User: The target is a universal stress protein from an unclassified Mesorhizobium.

Target sequence: MSYKSIIVNLAVDASPMPIVKVGIELAERFGARLIGLAAADVPTLVATGDGMVYEGEIMQIQRTEIEKRLAELRAEFERLVPASIFSEWGQAVCSPTRFLSISARSADLIVTGSEKGENVFR

Starting minibinder: GPFYKLELRPADDDEPPIEIIPKNADVPIPGLPPGFARALSVEIDNPEDLLAPDDDEPIPARYVDADGNVVDETVPRGAIKRLLARFLRRR

In silico complex, binder last:
Amino acid sequence: MSYKSIIVNLAVDASPMPIVKVGIELAERFGARLIGLAAADVPTLVATGDGMVYEGEIMQIQRTEIEKRLAELRAEFERLVPASIFSEWGQAVCSPTRFLSISARSADLIVTGSEKGENVFR
Amino acid sequence: GPFYKLELRPADDDEPPIEIIPKNADVPIPGLPPGFARALSVEIDNPEDLLAPDDDEPIPARYVDADGNVVDETVPRGAIKRLLARFLRRR
């Protein structure tokens, strides 16, 4: 017997509330488990004559800030989701599109923010 | 993979739309046009309206027909409810 599952895909640059609220309503109505996902990648390095030394320090600072934001999203997800809903959490410092593609293999619905074709973080 | 895309349009103009993407949408749904299996969007104003009781309410939809043309037309809210139920109650 398999449970139905709903992914709520959360963006690091937006409030999780609207997306999580939709996921909760659907999970309650259909008896599905709710999976929170969030990911963001560190910007790609640009090749320069000065090499990788400066990009390495910048990447570490940005990675630390991304990890902090992912932890905040997790905390908000756990706060919003009622105990009556079976829930799970997944996060990664990587491309959000890639992380969703891999994780979506196990899901029946994906709830996500609309992309206007201008998301520069992909 | 083929996906339906359901878009919830918030009543507040400042909020971004929310997309609901059912996985594995190649199964025909009664009450929807045959090309609807490749729907690009279905627009709903609020999450609460998704489950509103008027199943005959027409909801705007954009999909690809059997000939590959993008088509704009309306579909009943009840068809959207059945679409979601099919993906969430099957296994």
């Amino acid at each position: 017997m398999s449970y139905k599952s709903i992914i709520v895909n959360l963006a690091v640059d937006a409030s999780p509330m609207p997306i999580v609220k939709v996921g909760i309503e659907l999970a309650e109505r259909f008896g599905a488990r709710l999976i929170g996902l969030a990911a963001a990648d560190v910007p790609t390095l640009v090749a320069t004559g000065d090499g990788m030394v400066y990009e390495g320090e910048i990447m570490q600072i940005q990675r630390t800030e991304i990890e902090k934001r992912l932890a905040e999203l997790r905390a908000e997800f756990e706060r919003l989701v009622p105990a009556s809903i079976f829930s799970e959490w997944g996060q990664a410092v990587c491309s959000p599109t890639r992380f969703l593609s891999i994780s979506a293999r196990s899901a029946d619905l994906i709830v996500t923010g609309s992309e206007k074709g201008e998301n520069v973080f992909r | 993979g083929p996906f339906y895309k359901l878009e919830l349009r918030p009543a507040d103009d400042d909020e971004p739309p929310i997309e609901i993407i059912p996985k594995n949408a190649d199964v025909p749904i009664p009450g929807l046009p045959p090309g609807f299996a490749r729907a690009l969007s279905v627009e709903i104003d609020n999450p609460e309206d998704l489950l509103a009781p008027d199943d005959d309410e027409p909801i705007p939809a954009r999909y690809v027909d059997a000939d590959g043309n993008v088509v704009d037309e309306t579909v009943p809210r009840g068809a959207i409810k059945r679409l979601l139920a099919r993906f969430l109650r099957r296994r």

Model: All structures and binding effects here are computed, not measured.

User: With the starting binder as the template, what would you expect from E7→V + L8→M + I21→S?

Model: Expect weaker binding, with no reliable bound structure. In the template, binder strand residues E7 and L8 graze target S114 and rest on V22, respectively, while I21 hydrogen-bonds to target I110, backbone to backbone. Serine could keep that bond but favors strands less than isoleucine, which may loosen the pairing.

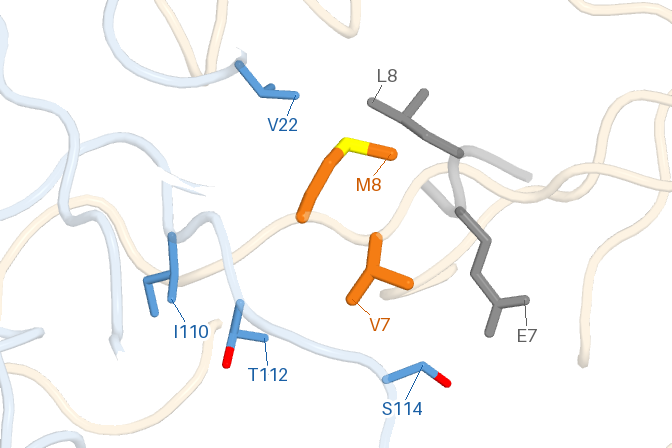
E7→V + L8→M overlaid on the template pose near target V22 and S114, with old side chains gray, new ones orange and target residues blue. In every panel, a dashed line is a polar contact in that particular model; a bond that most other predictions lack is treated as absent in the text.

User: How does L8→Y + E19→K + L50→Y fare against the template?

Model: It fares far worse in the prediction, and its placement is uncertain. Binder E19 originally pairs with the backbone of target T112 and hydrogen-bonds to S114; lysine reverses its charge. The tyrosines may also be too bulky where binder L8 meets target V22 and loop residue L50 brushes target L26.

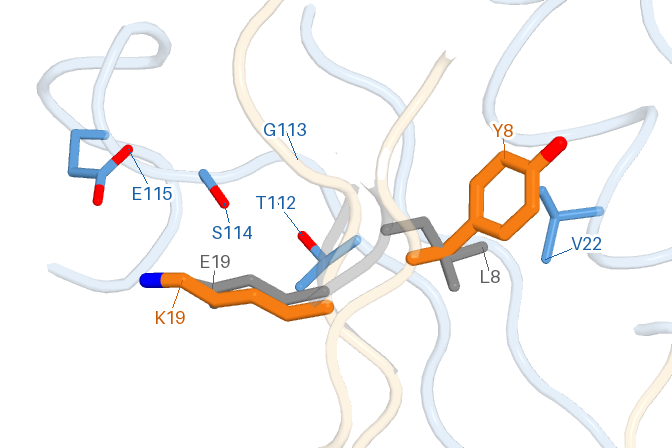
E19→K + L8→Y beside target V22, T112 and S114.

User: Does K23→A + L88→M + R91→L bring stronger binding?

Model: No, predicted binding weakens sharply, leaving no dependable pose. Binder K23 normally bonds to the backbone of target A104 and D108, and helix residue L88 nestles against target I6, F30 and L109. Removing lysine's amine or reshaping that leucine could each hurt. Binder R91 has no steady contact to lose.

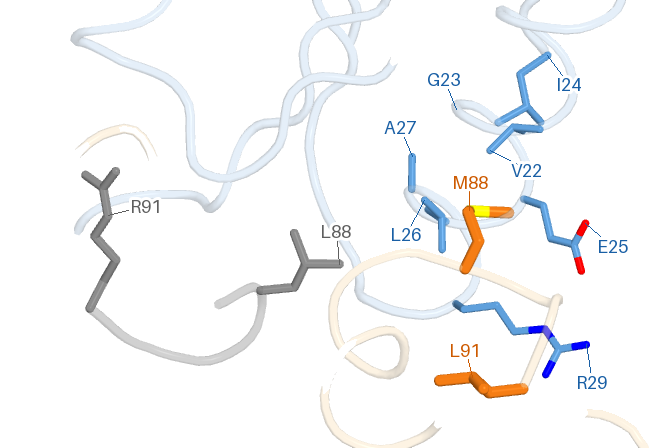
L88→M + R91→L overlaid on the template pose, with target V22, L26 and R29.

User: How would I20→L + I21→G + L51→Q alter the interaction?

Model: It is predicted to weaken it greatly, with no clear docking position. Binder I20 sits against target V22, L109 and V111, and loop residue L51 leans on target E25. Flexible glycine may destabilize the strand paired with target I110, though the other changes could also disturb the fit.

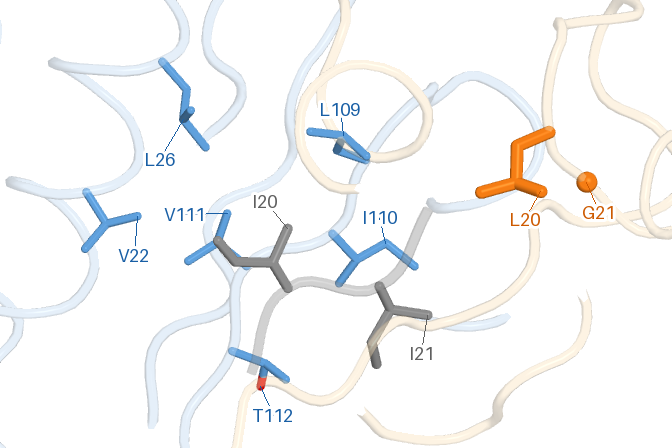
I20→L + I21→G overlaid on the template pose beside target V22, L109, I110 and V111.

User: In which direction does K23→L + R90→M push binding?

Model: Downward, by the prediction, and the bound arrangement is unresolved. Leucine's side chain cannot donate the hydrogen bond that binder K23 offers the backbone of target A104. That is a plausible cost, although binder R90, which lies against target K4, changes too.

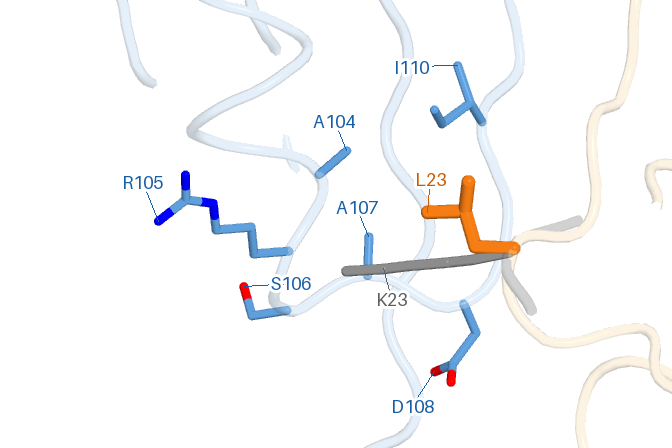
K23→L beside target A104, R105, A107 and D108.

User: Is E19→A + A85→L + R91→K predicted to strengthen or weaken binding?

Model: Predicted to weaken it, with no trustworthy pose. Alanine removes the carboxylate of binder E19, the residue that hydrogen-bonds to target S114. On the binder helix, A85 already touches target F30, so leucine might crowd that spot.

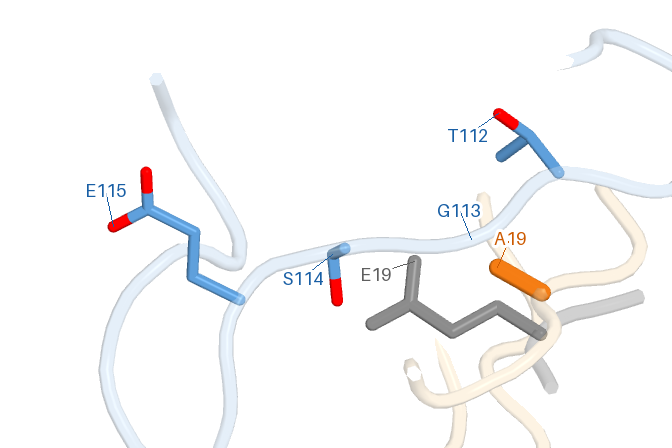
E19→A beside target T112 and S114.

User: What would you expect from L84→E + A85→D?

Model: Expect much weaker binding, without a settled pose. These binder helix positions cover target L109 and F30 in the template. Burying negative charges against hydrophobic side chains strips away their water without compensation, a likely reason for the decline.

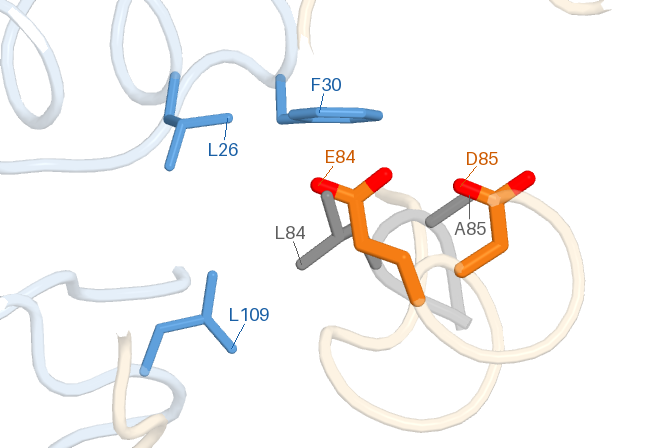
L84→E + A85→D overlaid on the template pose near target L26, F30 and L109.

User: How does the Y4→F + E48→S variant fare?

Model: It fares far better in the prediction and becomes the template. Binder position 4 has no steady contact either way. Loop position 48 gives up a salt bridge with target K21, and serine only grazes target E25. Elsewhere, binder I18 gains contact with target V22, binder P47 meets target K21, and binder L51 forms a backbone hydrogen bond to target R29, while binder P22 eases off target L109. A smaller residue may let the loop settle better, but neither change is tested alone.

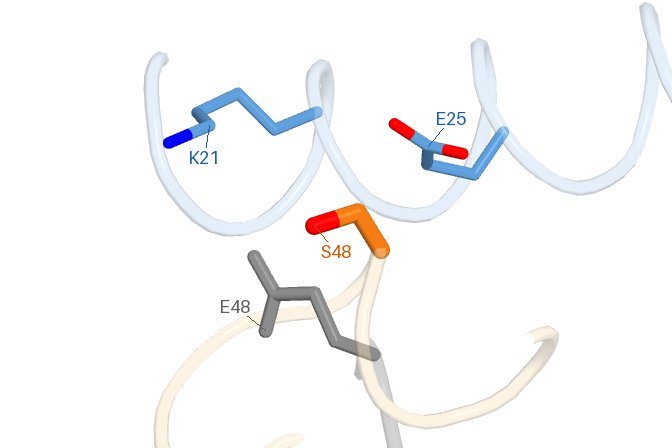
E48→S beside target K21 and E25.

User: Does P17→L + R62→A + R90→Y bind more strongly than this template?

Model: No, modelled binding is much weaker. Binder position 17 keeps its backbone bond with target S114, and position 62 still touches target F121. Position 90 trades contact with target S2 for a glancing one with K4. The binder also shifts, and its L8, I18 and I20 all leave target V22, which may explain the loss.

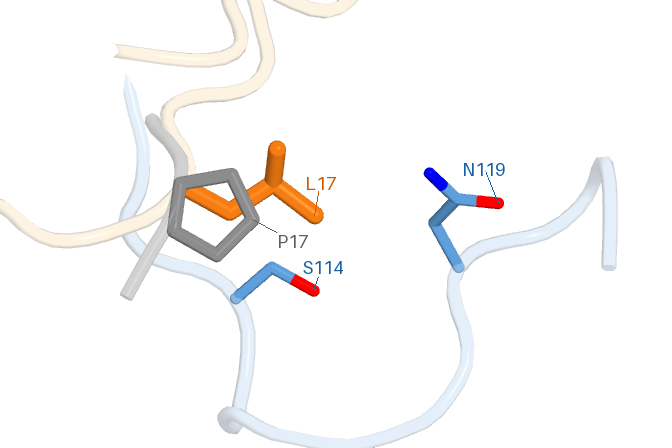
P17→L beside target S114 and N119.

User: How would E7→K + I20→V + A85→V affect the interaction?

Model: It would weaken it greatly, by the prediction, and no convincing pose emerges. Valine shortens binder I20 against target V22 and L109, and suits a helix less than binder A85 beside target F30. Either could matter, as could the charge reversal near target S114.

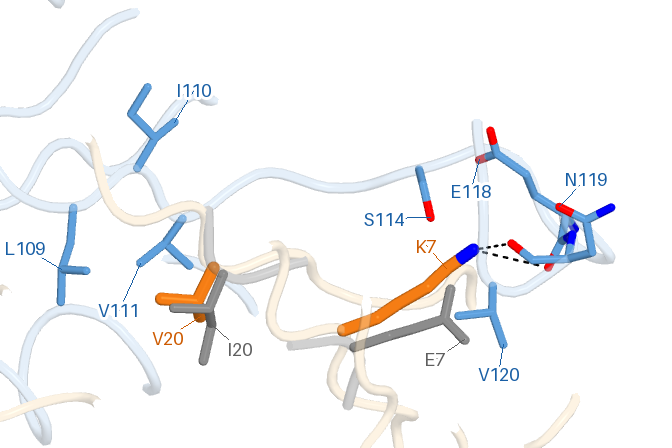
I20→V + E7→K near target L109, V111, S114 and V120.

User: Which way does I21→L + L40→Y + R62→V move binding?

Model: Steeply downward in the prediction, with the binder's position unclear. In the template, binder strand residue R62 lies against target F121, which L40 just brushes. Reshaping both may spoil the seat for that ring, and leucine may give less support to the strand paired with target I110.

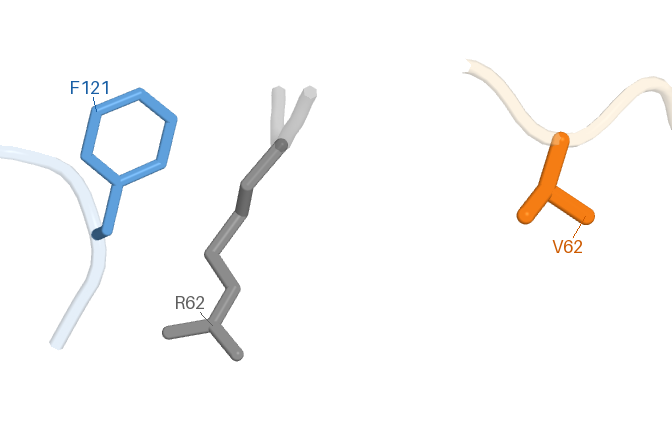
R62→V overlaid on the template pose beside target F121.

User: Is P47→E + L88→T expected to strengthen or weaken binding?

Model: Expected to weaken it greatly, with no reliable placement. Binder P47 rests against target K21, V22 and E25, so glutamate could loosen the loop and repel E25. Threonine, smaller and more polar than binder L88, probably covers target I6, F30 and L109 poorly.

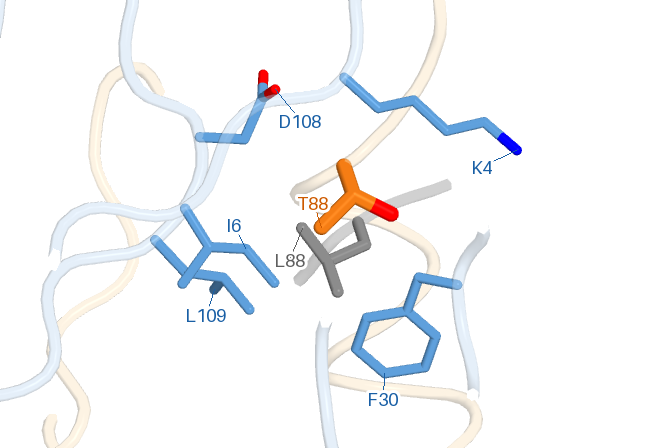
L88→T beside target I6, F30 and L109.

User: What should I expect from E7→Q + P17→T + L51→N?

Model: Expect far weaker binding. Binder Q7 gains contact with target V120, and T17 keeps the backbone bond with target S114. However, binder N51 retains only target E25, losing both packing and the hydrogen bond to R29. Binder P47, L84 and F87 also part from target K21, L26 and L109, respectively. The shorter, polar residue at 51 may unsettle this region.

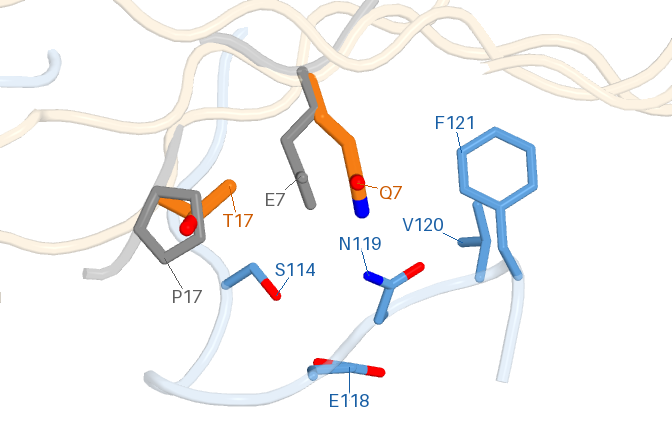
P17→T + E7→Q near target S114 and V120.

User: How does I21→V + K81→R + R90→L compare with the template?

Model: It is predicted to fare about equally, so the template stays. Binder V21 preserves the backbone bond with target I110, consistent with valine's liking for strands. Binder R81 now touches target R29 but still brings like charges together. Binder L90 lies against target K4 and F30 instead of S2. Other gains, including binder L51 against target F30, may be offset as binder I20 and P47 leave target V22 and K21.

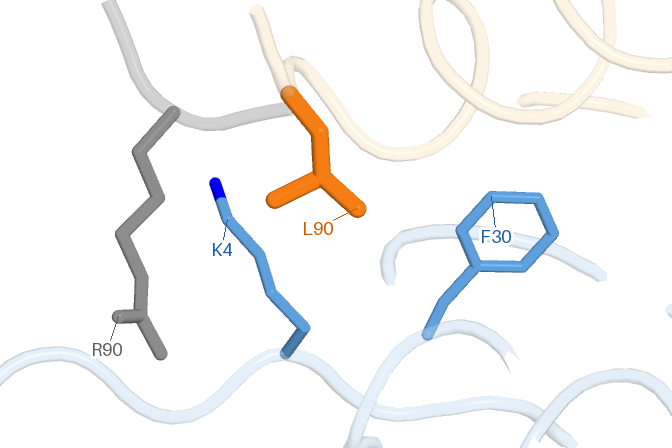
R90→L near target K4 and F30, with the template overlaid on the variant's pose.

User: Does P22→M + L40→M + S48→A bring stronger binding?

Model: Yes, stronger binding is predicted, and this variant becomes the template. Binder M22 packs against target L109, which proline only skimmed; methionine is longer and generally suits a strand better. Binder A48 meets target K21, while M40 still just brushes target F121. Binder K23 gains hydrogen bonds to the backbone of target A104 and A107, and binder A39 reaches target V120. Together these gains seem to outweigh binder L8 and I18 leaving target V22 and E19 losing its bond to target S114, though no single change can take credit.

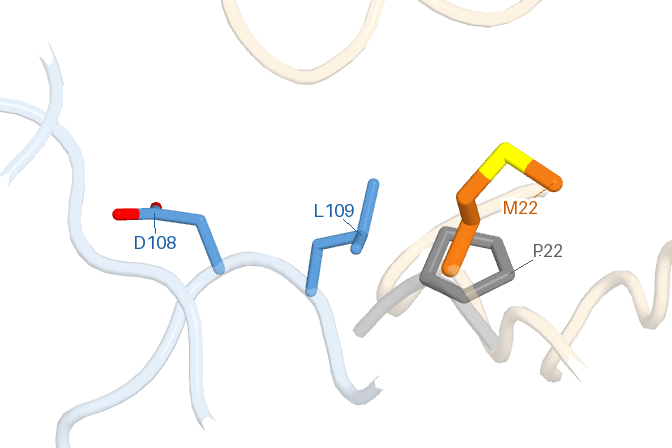
P22→M beside target D108 and L109.

User: How would N24→P + N46→S alter the interaction?

Model: It is predicted to weaken it. Neither binder loop position steadily touches the target before or after, yet binder K23 loses its bonds to the backbone of target A104, R105 and A107. A rigid proline next door may steer that lysine away.

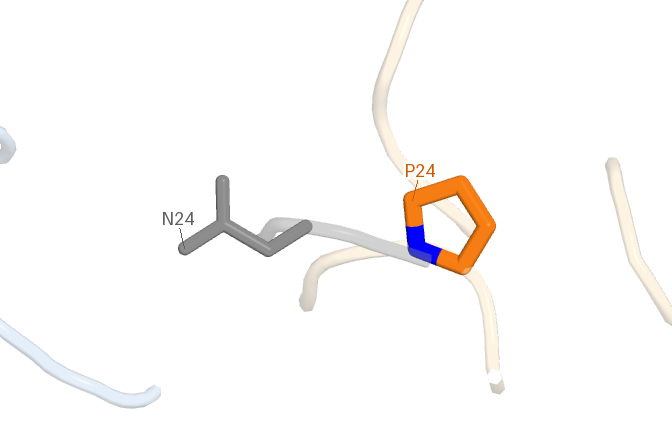
N24→P, with the template overlaid on the variant's pose and no target residue close enough to draw.

User: In which direction does F3→L + N46→S push binding?

Model: Downward, according to the prediction. Neither position has a steady target contact in either design, although binder L84 loses target L26. The contacts do not readily explain this result. N46→S appears in both this variant and the previous one, but never alone.

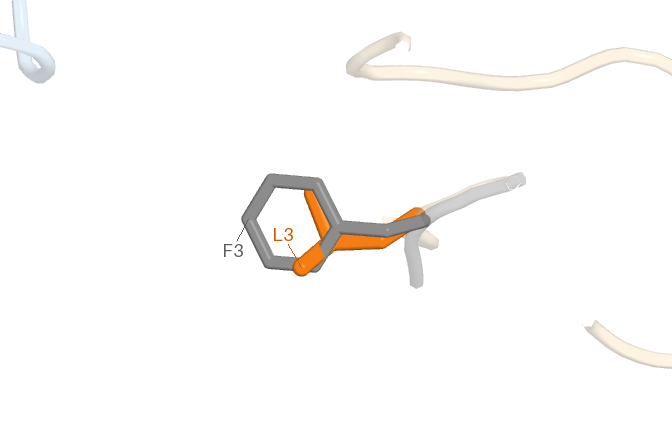
F3→L, with no target residue close enough to draw.

User: Which design is best overall?

Model: The one carrying Y4→F + P22→M + L40→M + E48→A, predicted to bind far better than the starting binder, with a confidently modelled interface.

Final sequence: GPFFKLELRPADDDEPPIEIIMKNADVPIPGLPPGFARAMSVEIDNPADLLAPDDDEPIPARYVDADGNVVDETVPRGAIKRLLARFLRRR

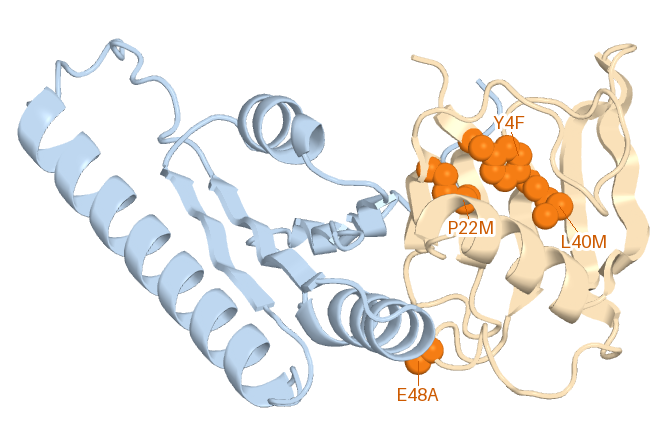
The final complex, with the target pale blue, the binder pale orange and side chains that differ from the start as orange spheres.

User: What does this target want from a binder?

Model: The predictions favor backbone pairing of binder positions 17, 19 and 21 with target S114, T112 and I110, with strand-friendly isoleucine or valine at 21. Hydrophobic side chains accompany it: binder I18 on target P18 and I19, and binder I20 and M22 on target L109. At the strand's end, binder K23 donates hydrogen bonds to the target backbone.

They also favor a nonpolar binder helix face, L84, small A85 and L88, over target I6, L26, F30 and L109. The binder loop does best with a small residue at 48 near target K21 and leucine at 51 against target E25, L26 and R29. Binder A39, R62 and V64 offer a packing surface for target F121.

The predictions disfavor variants that put charged or polar residues on that helix face, glycine or serine at 21, or proline beside K23, and those that replace K23 or make L51 polar. Because every variant combines changes, these preferences remain inferences.